Notebook: a minibinder against a bacterial dehydrogenase domain

The target was the NAD-binding domain of a bacterial D-isomer specific 2-hydroxyacid dehydrogenase, a family of enzymes that uses NAD as a cofactor. The chain modelled may be one domain of a longer protein.

Target sequence: MYINKDIDYIKYLKDKEIVIFGAGHIGKKGYARLKGFGYCVIAFCDNDEKKQEQVLFGLKIISVEELKKLNNDQIVIILCSNYEREIRYQLYDQNIYNFISISQIDFGGGKNITMNNILHFSRNWVSLEER

The site was mostly helical. One part ran from His25 to Phe37 and was rich in lysine and arginine. The other ran from Lys111 to Glu129 and offered greasy residues such as Met115, Ile118, Leu119, Phe121 and Trp125, with charged Arg123 and Glu129 among them. Phe57, on a loop, completed it. Everything noted here about structure or binding is a model's prediction, not a laboratory measurement.

The binder was an 81-residue helical minibinder. Changes were tried in turn, each on the working design of the moment.

Starting design: SKEEIQKMLEENPELRSEVLQIIQIAIEEPPALSKEEKKEYSSIIGSTDDPVTAIEKILEKMKDNPEAVEEFLESLEEYFQ

The two are predicted to dock like this:
């Protein structure tokens, strides 16, 4: 299992191409965070065949088979799924090791208050408009 | 207050960019919005660097479609938490 807490992933990812593994809710949140930091996201990967070949945020959702063909040393796979443990074993079985969890990346803390304030502002705007 | 939110986002450009991406996501998910409406609202985000102003403009455009307003706010809530 390729996990190293001593790596500054913020700096490490700066010149990499990113594939997000997981095209569900966690993957969409990860996309927003990674794009906010200016990282280069090139694709999503998901095991759900119904999602594969679809486009999410202008990016193709690819299978693990396609990921294996695409993968190289300039790519980092970022795991954004509740099934992270199973995905890690799957990737190991495919001889894919260049992955990290979104949870291993220290984006910095303390953002929830501002986001809650934005949500409160938005709902209050609607309430005032209806009056 | 709106001004306090705007100041905090100006001081934290990564957070501002993430919030703009979440607004983009929140436009794309509601089934009550047409494909054409989604494109229009995406152009508002692209032309506005201030997420609070973007939200105001989008809500003003969708205010006569209460189903879309509720879906948009629910999506924002989902991704902000």
């Amino acid at each position: 299992m390729y996990i190293n807490k001593d790596i500054d992933y913020i700096k490490y990812l700066k010149d990499k191409e990113i594939v997000i593994f997981g095209a569900g809710h966690i993957g969409k949140k990860g996309y927003a965070r990674l794009k906010g930091f200016g990282y280069c996201v090139i694709a999503f990967c998901d095991n759900d065949e119904k999602k594969q070949e679809q486009v999410l945020f202008g990016l193709k959702i690819i299978s693990v088979e396609e990921l294996k063909k695409l993968n190289n040393d300039q790519i980092v796979i970022i795991l954004c799924s509740n099934y992270e443990r199973e995905i890690r074993y799957q990737l190991y079985d495919q001889n894919i090791y260049n992955f990290i969890s979104i949870s291993q990346i220290d984006f910095g803390g303390g953002k929830n208050i501002t986001m809650n304030n934005i949500l409160h502002f938005s709902r209050n705007w609607v309430s005032l408009e209806e009056r | 207050s709106k001004e306090e939110i705007q100041k905090m986002l100006e001081e934290n450009p990564e957070l501002r960019s993430e919030v703009l991406q979440i607004i983009q996501i929140a436009i794309e998910e509601p089934p009550a919005l047409s494909k054409e409406e989604k494109k229009e609202y995406s152009s508002i985000i692209g032309s506005t660097d201030d997420p609070v102003t973007a939200i105001e403009k989008i809500l003003e455009k969708m205010k006569d479609n209460p189903e879309a307003v509720e879906e948009f706010l629910e999506s924002l809530e989902e991704y902000f938490q």

The first candidate carried isoleucine 5 to leucine. Bearing this substitution, the binder was predicted to bind the target more strongly, by a plain margin, and it became the working design. Position 5 is in helix 1, where isoleucine had rested against the target's Asn117 and Ile118. Leucine kept both and also reached Phe121. The added greasy contact with an aromatic ring probably helped.

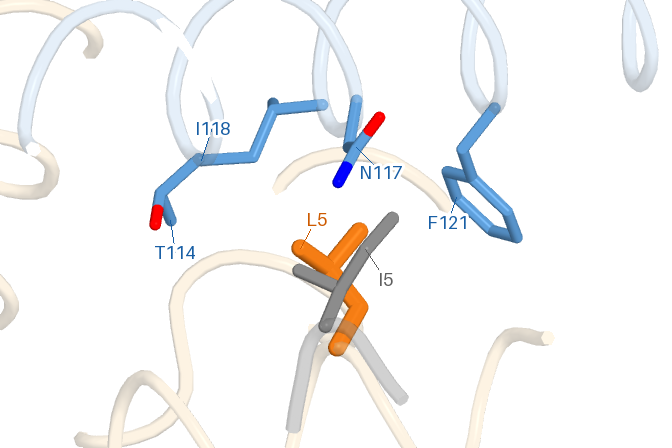
Close-up of isoleucine 5 to leucine, with the old side chain in gray, the new one in orange and target residues Thr114, Asn117, Ile118 and Phe121 in blue. Dashes in these pictures mark polar contacts in a single prediction; the description keeps to bonds found in a majority of the models.

Next came tyrosine 79 to tryptophan, in helix 5. Binding was evaluated by prediction, and the change hurt it badly, so the working design stood. Both side chains lay against the target's His25, Lys28 and Lys29, but with tryptophan the binder's Glu29 lost its salt bridge to target Lys28. The larger ring system may have crowded this charged corner.

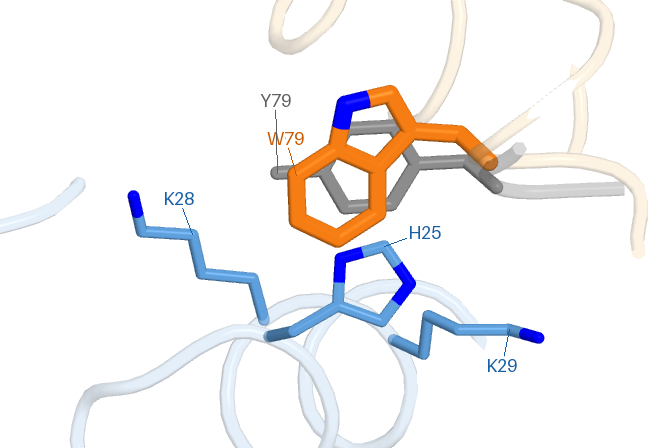
Close-up of tyrosine 79 to tryptophan beside target residues His25, Lys28 and Lys29.

Looking at phenylalanine 80 to methionine, the predicted binding verdict was neutral, and the working design was kept. This helix 5 residue sat among the target's Met115, Ile118 and Leu119, and methionine met the same three. Both side chains are large and greasy, which may be why the exchange cost nothing.

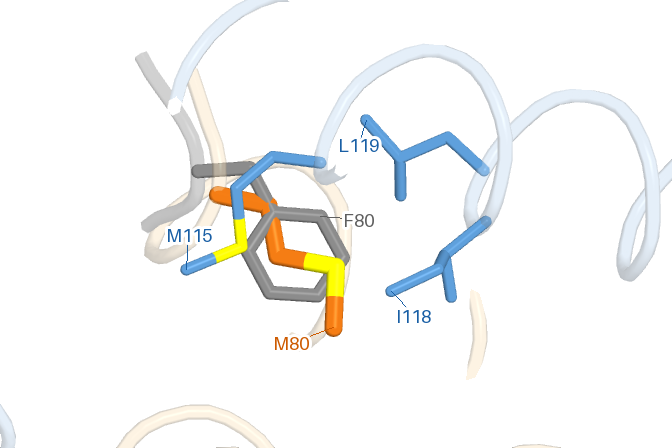
Close-up of phenylalanine 80 to methionine beside target residues Met115, Ile118 and Leu119.

The next candidate combined lysine 63 to leucine, leucine 76 to valine and phenylalanine 80 to glutamine. For this variant, predicted binding deteriorated severely, and it was dropped. Before the changes, Lys63 in helix 4 had paired with target Glu129, Leu76 had grazed Leu119, and Phe80 had filled its greasy pocket. The model could not place the new complex reliably, so there were no new contacts to compare. Losing a charge partner and putting a polar side chain at 80 both look costly, but the changes were not separated.

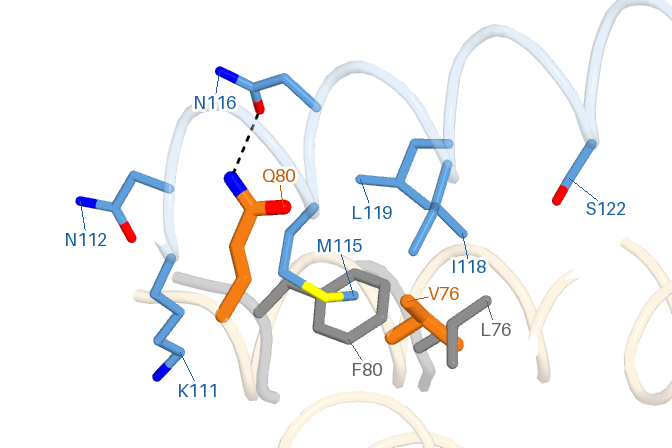
Close-up of phenylalanine 80 to glutamine and leucine 76 to valine, with target residues Lys111, Asn112, Met115, Asn116, Ile118, Leu119 and Ser122.

Looked at valine 52 to aspartate, glutamate 60 to lysine and glutamate 70 to phenylalanine. Predicted call: a large reduction in binding, so the candidate was set aside. In the working design, Val52 touched target Phe121, Glu60 lay on Trp125 with a like charge near Glu129, and Glu70 held a salt bridge to Arg123. Again the placement was unreliable. Phenylalanine cannot replace the charge that paired with Arg123, and aspartate is a poor match for Phe121; either could have contributed.

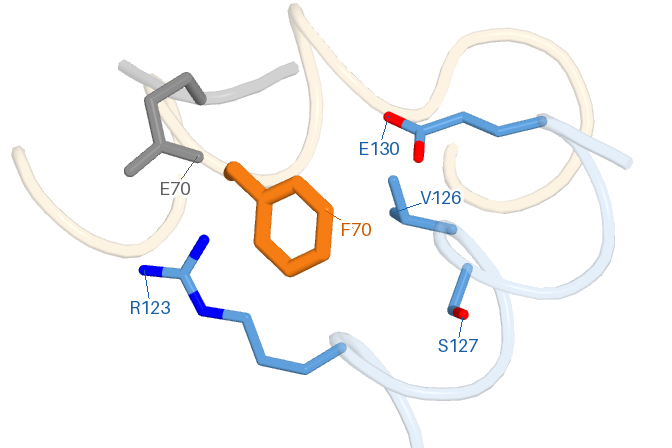
Close-up of glutamate 70 to phenylalanine, laid onto the earlier design's pose, with target residues Arg123, Val126, Ser127 and Glu130.

Leucine 5 to aspartate, glutamate 14 to arginine and glutamate 74 to aspartate were then changed together. Bearing these substitutions, the binder was predicted to bind the target far less strongly, and it was not adopted. Aspartate 5 hydrogen-bonded to the target's Asn117 but gave up Ile118 and Phe121. Arginine 14 kept Phe37 and lost Gly36, while aspartate 74 gained a salt bridge to Arg123. That new pairing did not rescue the candidate. A charged group in place of greasy leucine 5 is a likely part of the trouble, though not an isolated one.

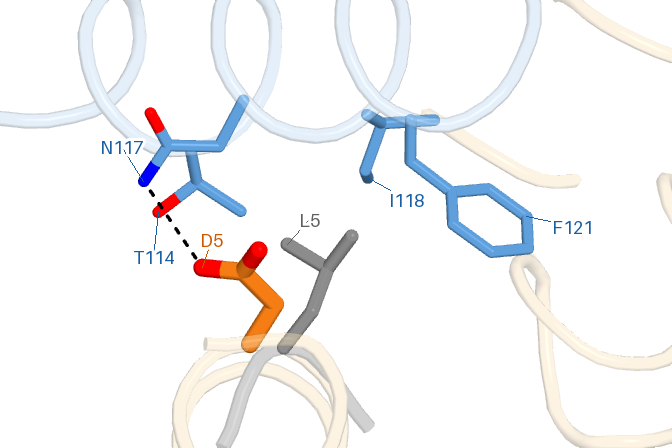
Close-up of leucine 5 to aspartate beside target residues Thr114, Asn117, Ile118 and Phe121.

Methionine 8 to isoleucine, glutamate 78 to lysine and phenylalanine 80 to methionine formed the next candidate. Binding was evaluated by prediction, and the set plainly helped, so all three changes were carried forward. Position 8 only brushed target Thr114 before and after. Lysine 78 lay more fully against His25 than glutamate had, and methionine 80 kept its three greasy neighbors. Since the change at 80 had been neutral alone, the gain probably depended on one or both of the others, but the contacts do not settle which.

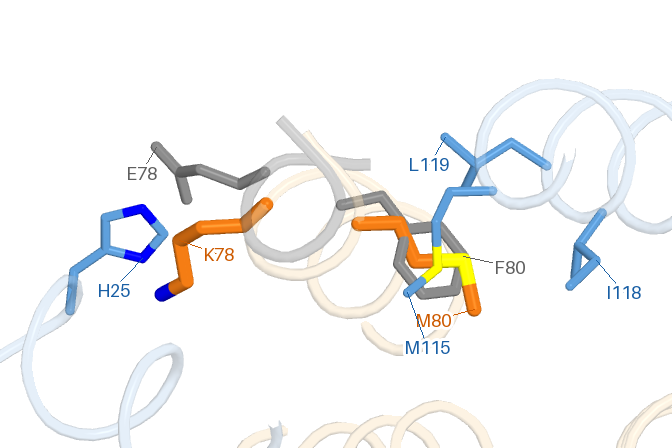
Close-up of phenylalanine 80 to methionine and glutamate 78 to lysine, with target residues His25, Met115, Ile118 and Leu119.

Looking at glutamate 60 to lysine by itself, the predicted verdict was neutral, and the working design stayed. On helix 4, both side chains rested on the target's Trp125. Lysine removed the like charge near Glu129, yet no benefit appeared, so that repulsion was probably weak. The result also makes this change an unlikely sole cause of the earlier failure that included it.

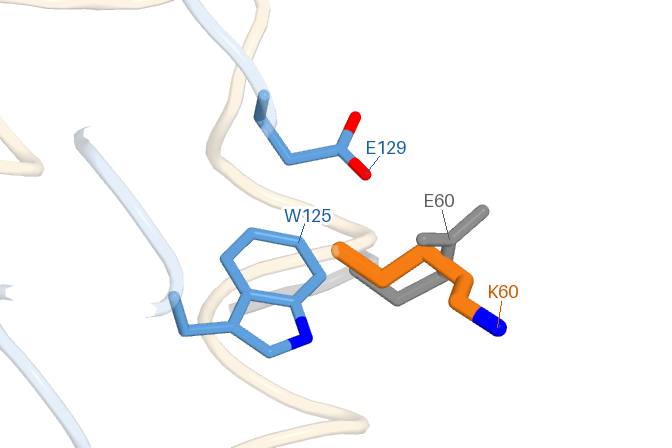
Close-up of glutamate 60 to lysine beside target residues Trp125 and Glu129.

For the glutamine 81 to asparagine variant, predicted binding persisted essentially unchanged, and it was not carried forward. This residue, in the loop at the binder's end, used its backbone to hydrogen-bond to target Lys29, and asparagine did the same. A bond made by the backbone would be expected to survive a modest side-chain change.

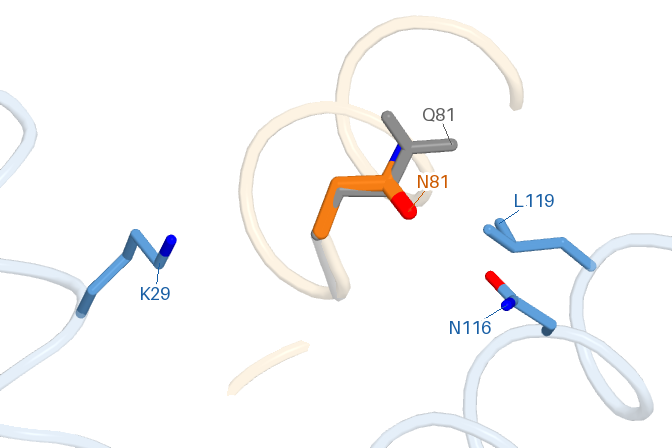
Close-up of glutamine 81 to asparagine, with target residues Lys29, Asn116 and Leu119.

Looked at leucine 59 to valine, glutamate 60 to isoleucine and lysine 78 to leucine. Predicted call: binding strongly reduced, and the working design remained. All three new side chains kept their predecessors' target neighbors: Trp125 and Val126 for 59, Trp125 for 60, His25 for 78. Elsewhere, binder Lys63 lost its salt bridge to Glu129, while Glu18 gained one to Lys111. The lost pairing may have mattered, but the blame cannot be divided among the changes.

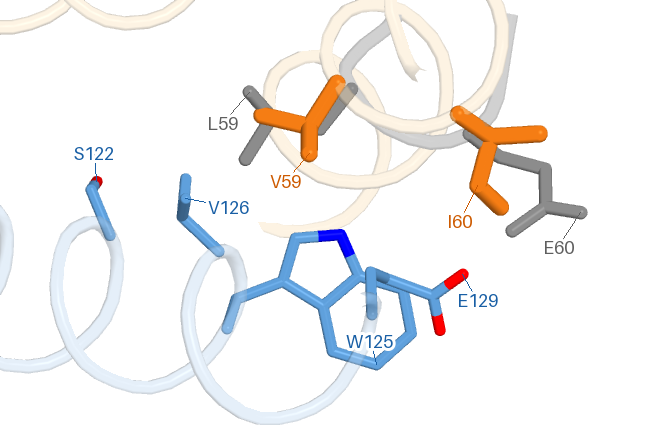
Close-up of leucine 59 to valine and glutamate 60 to isoleucine, with target residues Ser122, Trp125, Val126 and Glu129.

Serine 17 to tyrosine, glutamate 18 to lysine and methionine 80 to valine were combined next. Bearing these substitutions, the binder was predicted to bind the target much less strongly, and it was discarded. Ser17 had sat on target Gly36, Glu18 had bridged to Arg33, and Met80 had held its greasy site. The new complex had no dependable placement. Lysine 18 would set positive charge against Arg33, a probable but unisolated fault.

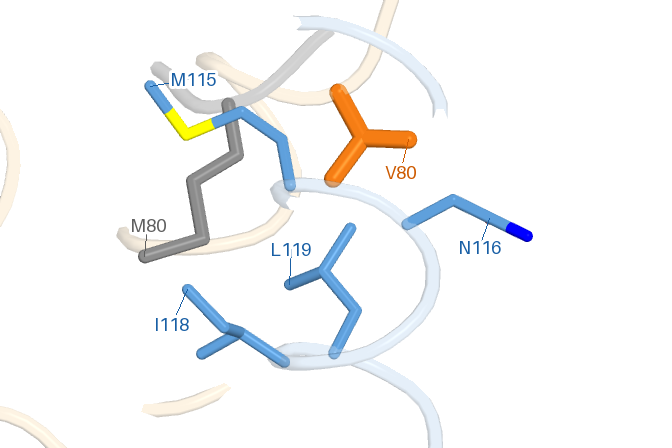
Close-up of methionine 80 to valine, laid onto the earlier design's pose, with target residues Met115, Asn116, Ile118 and Leu119.

Binding was evaluated by prediction for leucine 73 to methionine, which neither helped nor hurt, so leucine stayed. In helix 5, both residues touched the target's Ser122, Arg123 and Val126. Their similar size and greasiness probably explain the tie.

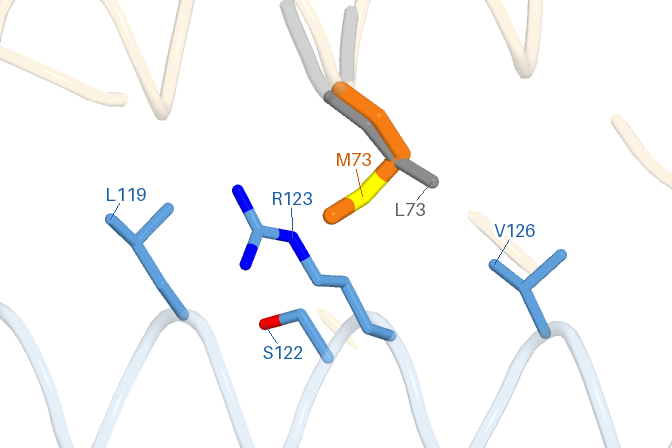
Close-up of leucine 73 to methionine, with target residues Leu119, Ser122, Arg123 and Val126.

Looking at isoleucine 25 to leucine, the predicted verdict was strongly unfavorable, and isoleucine was retained. This helix 2 position met target Lys28 and Phe57 with either residue. The contacts therefore do not explain the size of the loss.

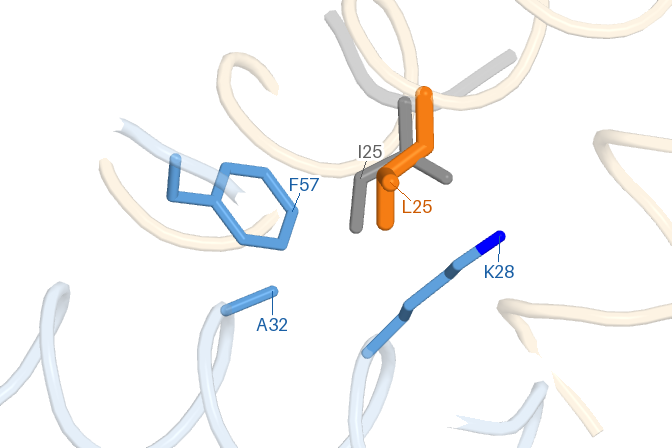
Close-up of isoleucine 25 to leucine, with target residues Lys28, Ala32 and Phe57.

For the candidate with leucine 59 to histidine, glutamate 60 to proline and tyrosine 79 to phenylalanine, predicted binding deteriorated sharply, and the working design held. Leu59 had covered Trp125 and Val126, Glu60 had touched Trp125, and Tyr79 had lain along His25, Lys28 and Lys29. No trustworthy placement was obtained. Proline tends to break helices, so placing it within helix 4 is a plausible culprit, though the other changes cannot be cleared.

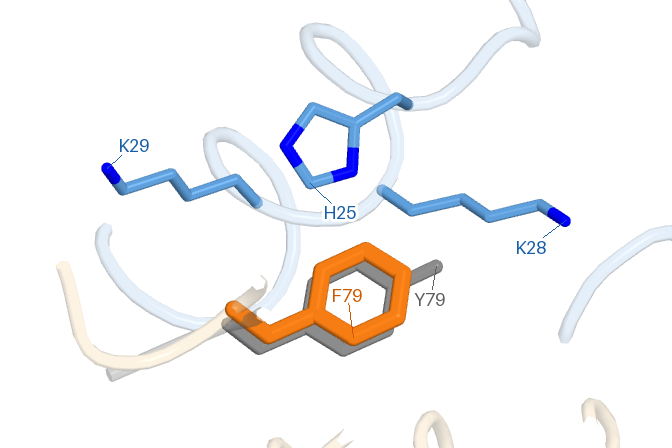
Close-up of tyrosine 79 to phenylalanine beside target residues His25, Lys28 and Lys29.

Looked at glutamate 14 to proline, valine 52 to isoleucine and valine 69 to threonine. Predicted call: no real effect on binding, so none was carried forward. Near the start of helix 2, proline 14 kept target Phe37 but lost Gly36. Isoleucine 52 kept Phe121 and added Ile118, and threonine 69 still met Val126. Small gains and losses may have cancelled.

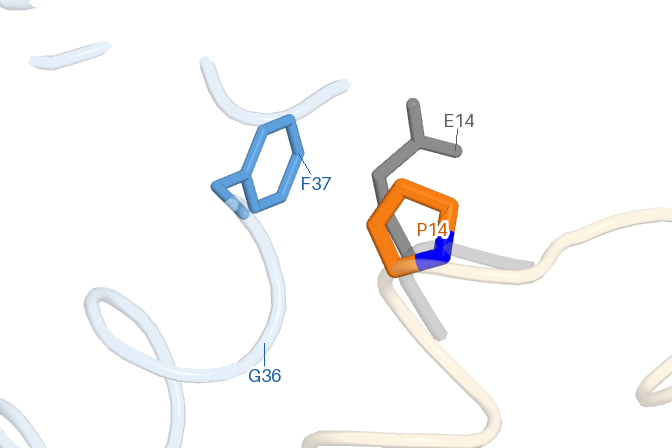
Close-up of glutamate 14 to proline beside target residues Gly36 and Phe37.

Bearing isoleucine 55 to phenylalanine, the binder was predicted to bind the target far less strongly, and the change was refused. In helix 4, isoleucine had only skimmed Ile118 and Ser122. Phenylalanine pressed on Phe121 and Ser122, but binder Leu9 lost Ile118 and Glu60 lost Trp125. The bulkier ring probably disturbed its surroundings more than its own contacts repaid.

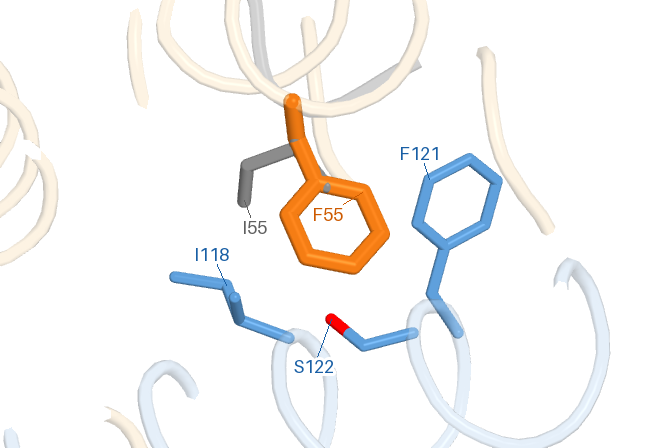
Close-up of isoleucine 55 to phenylalanine, with target residues Ile118, Phe121 and Ser122.

Glutamate 14 to proline, glutamine 21 to asparagine and glutamine 81 to asparagine were then combined. Binding was evaluated by prediction, and the set plainly helped, becoming the working design. Proline 14 again kept Phe37 without Gly36, and residue 81 kept its backbone bond to Lys29. In helix 2, glutamine 21 had lain on target Ala32 and Lys35; asparagine gave up Lys35 but its side chain hydrogen-bonded to the backbone of Ala32. That new bond may account for the gain, as the change at 81 was neutral alone and proline 14 had appeared in a neutral set. Asparagine 21 was never tested alone.

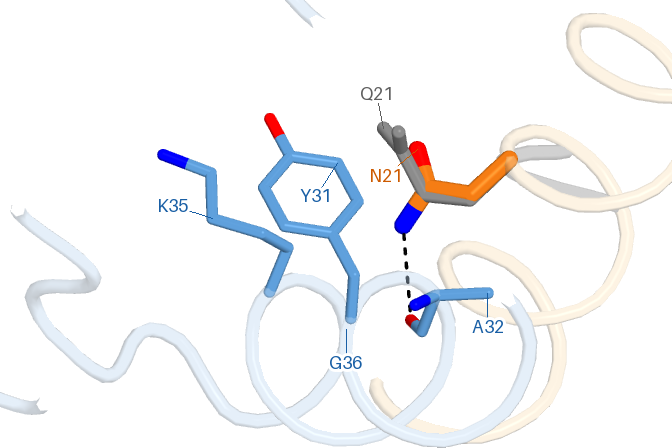
Close-up of glutamine 21 to asparagine, with target residues Tyr31, Ala32, Lys35 and Gly36.

That candidate was the best of the series, predicted to bind far more strongly than the starting design. It carried leucine 5, isoleucine 8, proline 14, asparagine 21, lysine 78, methionine 80 and asparagine 81.

Final design: SKEELQKILEENPPLRSEVLNIIQIAIEEPPALSKEEKKEYSSIIGSTDDPVTAIEKILEKMKDNPEAVEEFLESLEKYMN

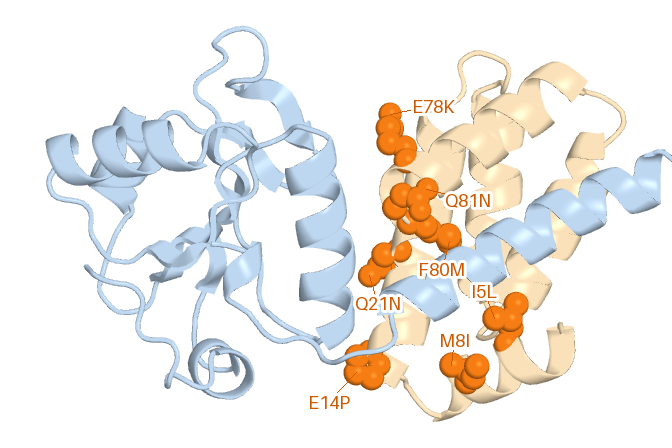
The whole final complex, with the target in pale blue, the binder in pale orange and the side chains that differ from the start as orange spheres.

Taken together, the predictions favored a binder that meets this target with a greasy core ringed by matched charges. Leucine at 5 suited Ile118 and Phe121. Position 80 wanted a large greasy side chain, phenylalanine or methionine, against Met115, Ile118 and Leu119; glutamine and valine there appeared only in failed combinations. Leucine or methionine served at 73, and leucine 59 was best left over Trp125 and Val126. Isoleucine at 25 and 55 and tyrosine at 79 were worth keeping, since even related side chains cost a great deal when changed alone.

Around that core, the predictions favored glutamate at 18, 29, 70 and 77 facing Arg33, Lys28 and Arg123, and lysine at 63 facing Glu129, though no charge partner was removed in isolation. Position 60 accepted glutamate or lysine. Asparagine at 21 looked promising beside Ala32, and residue 81 seemed to matter mainly for its backbone. The things to avoid were charge in the greasy core, extra bulk at 55 or 79, and, more tentatively, reversed charge at 18 and proline within helix 4.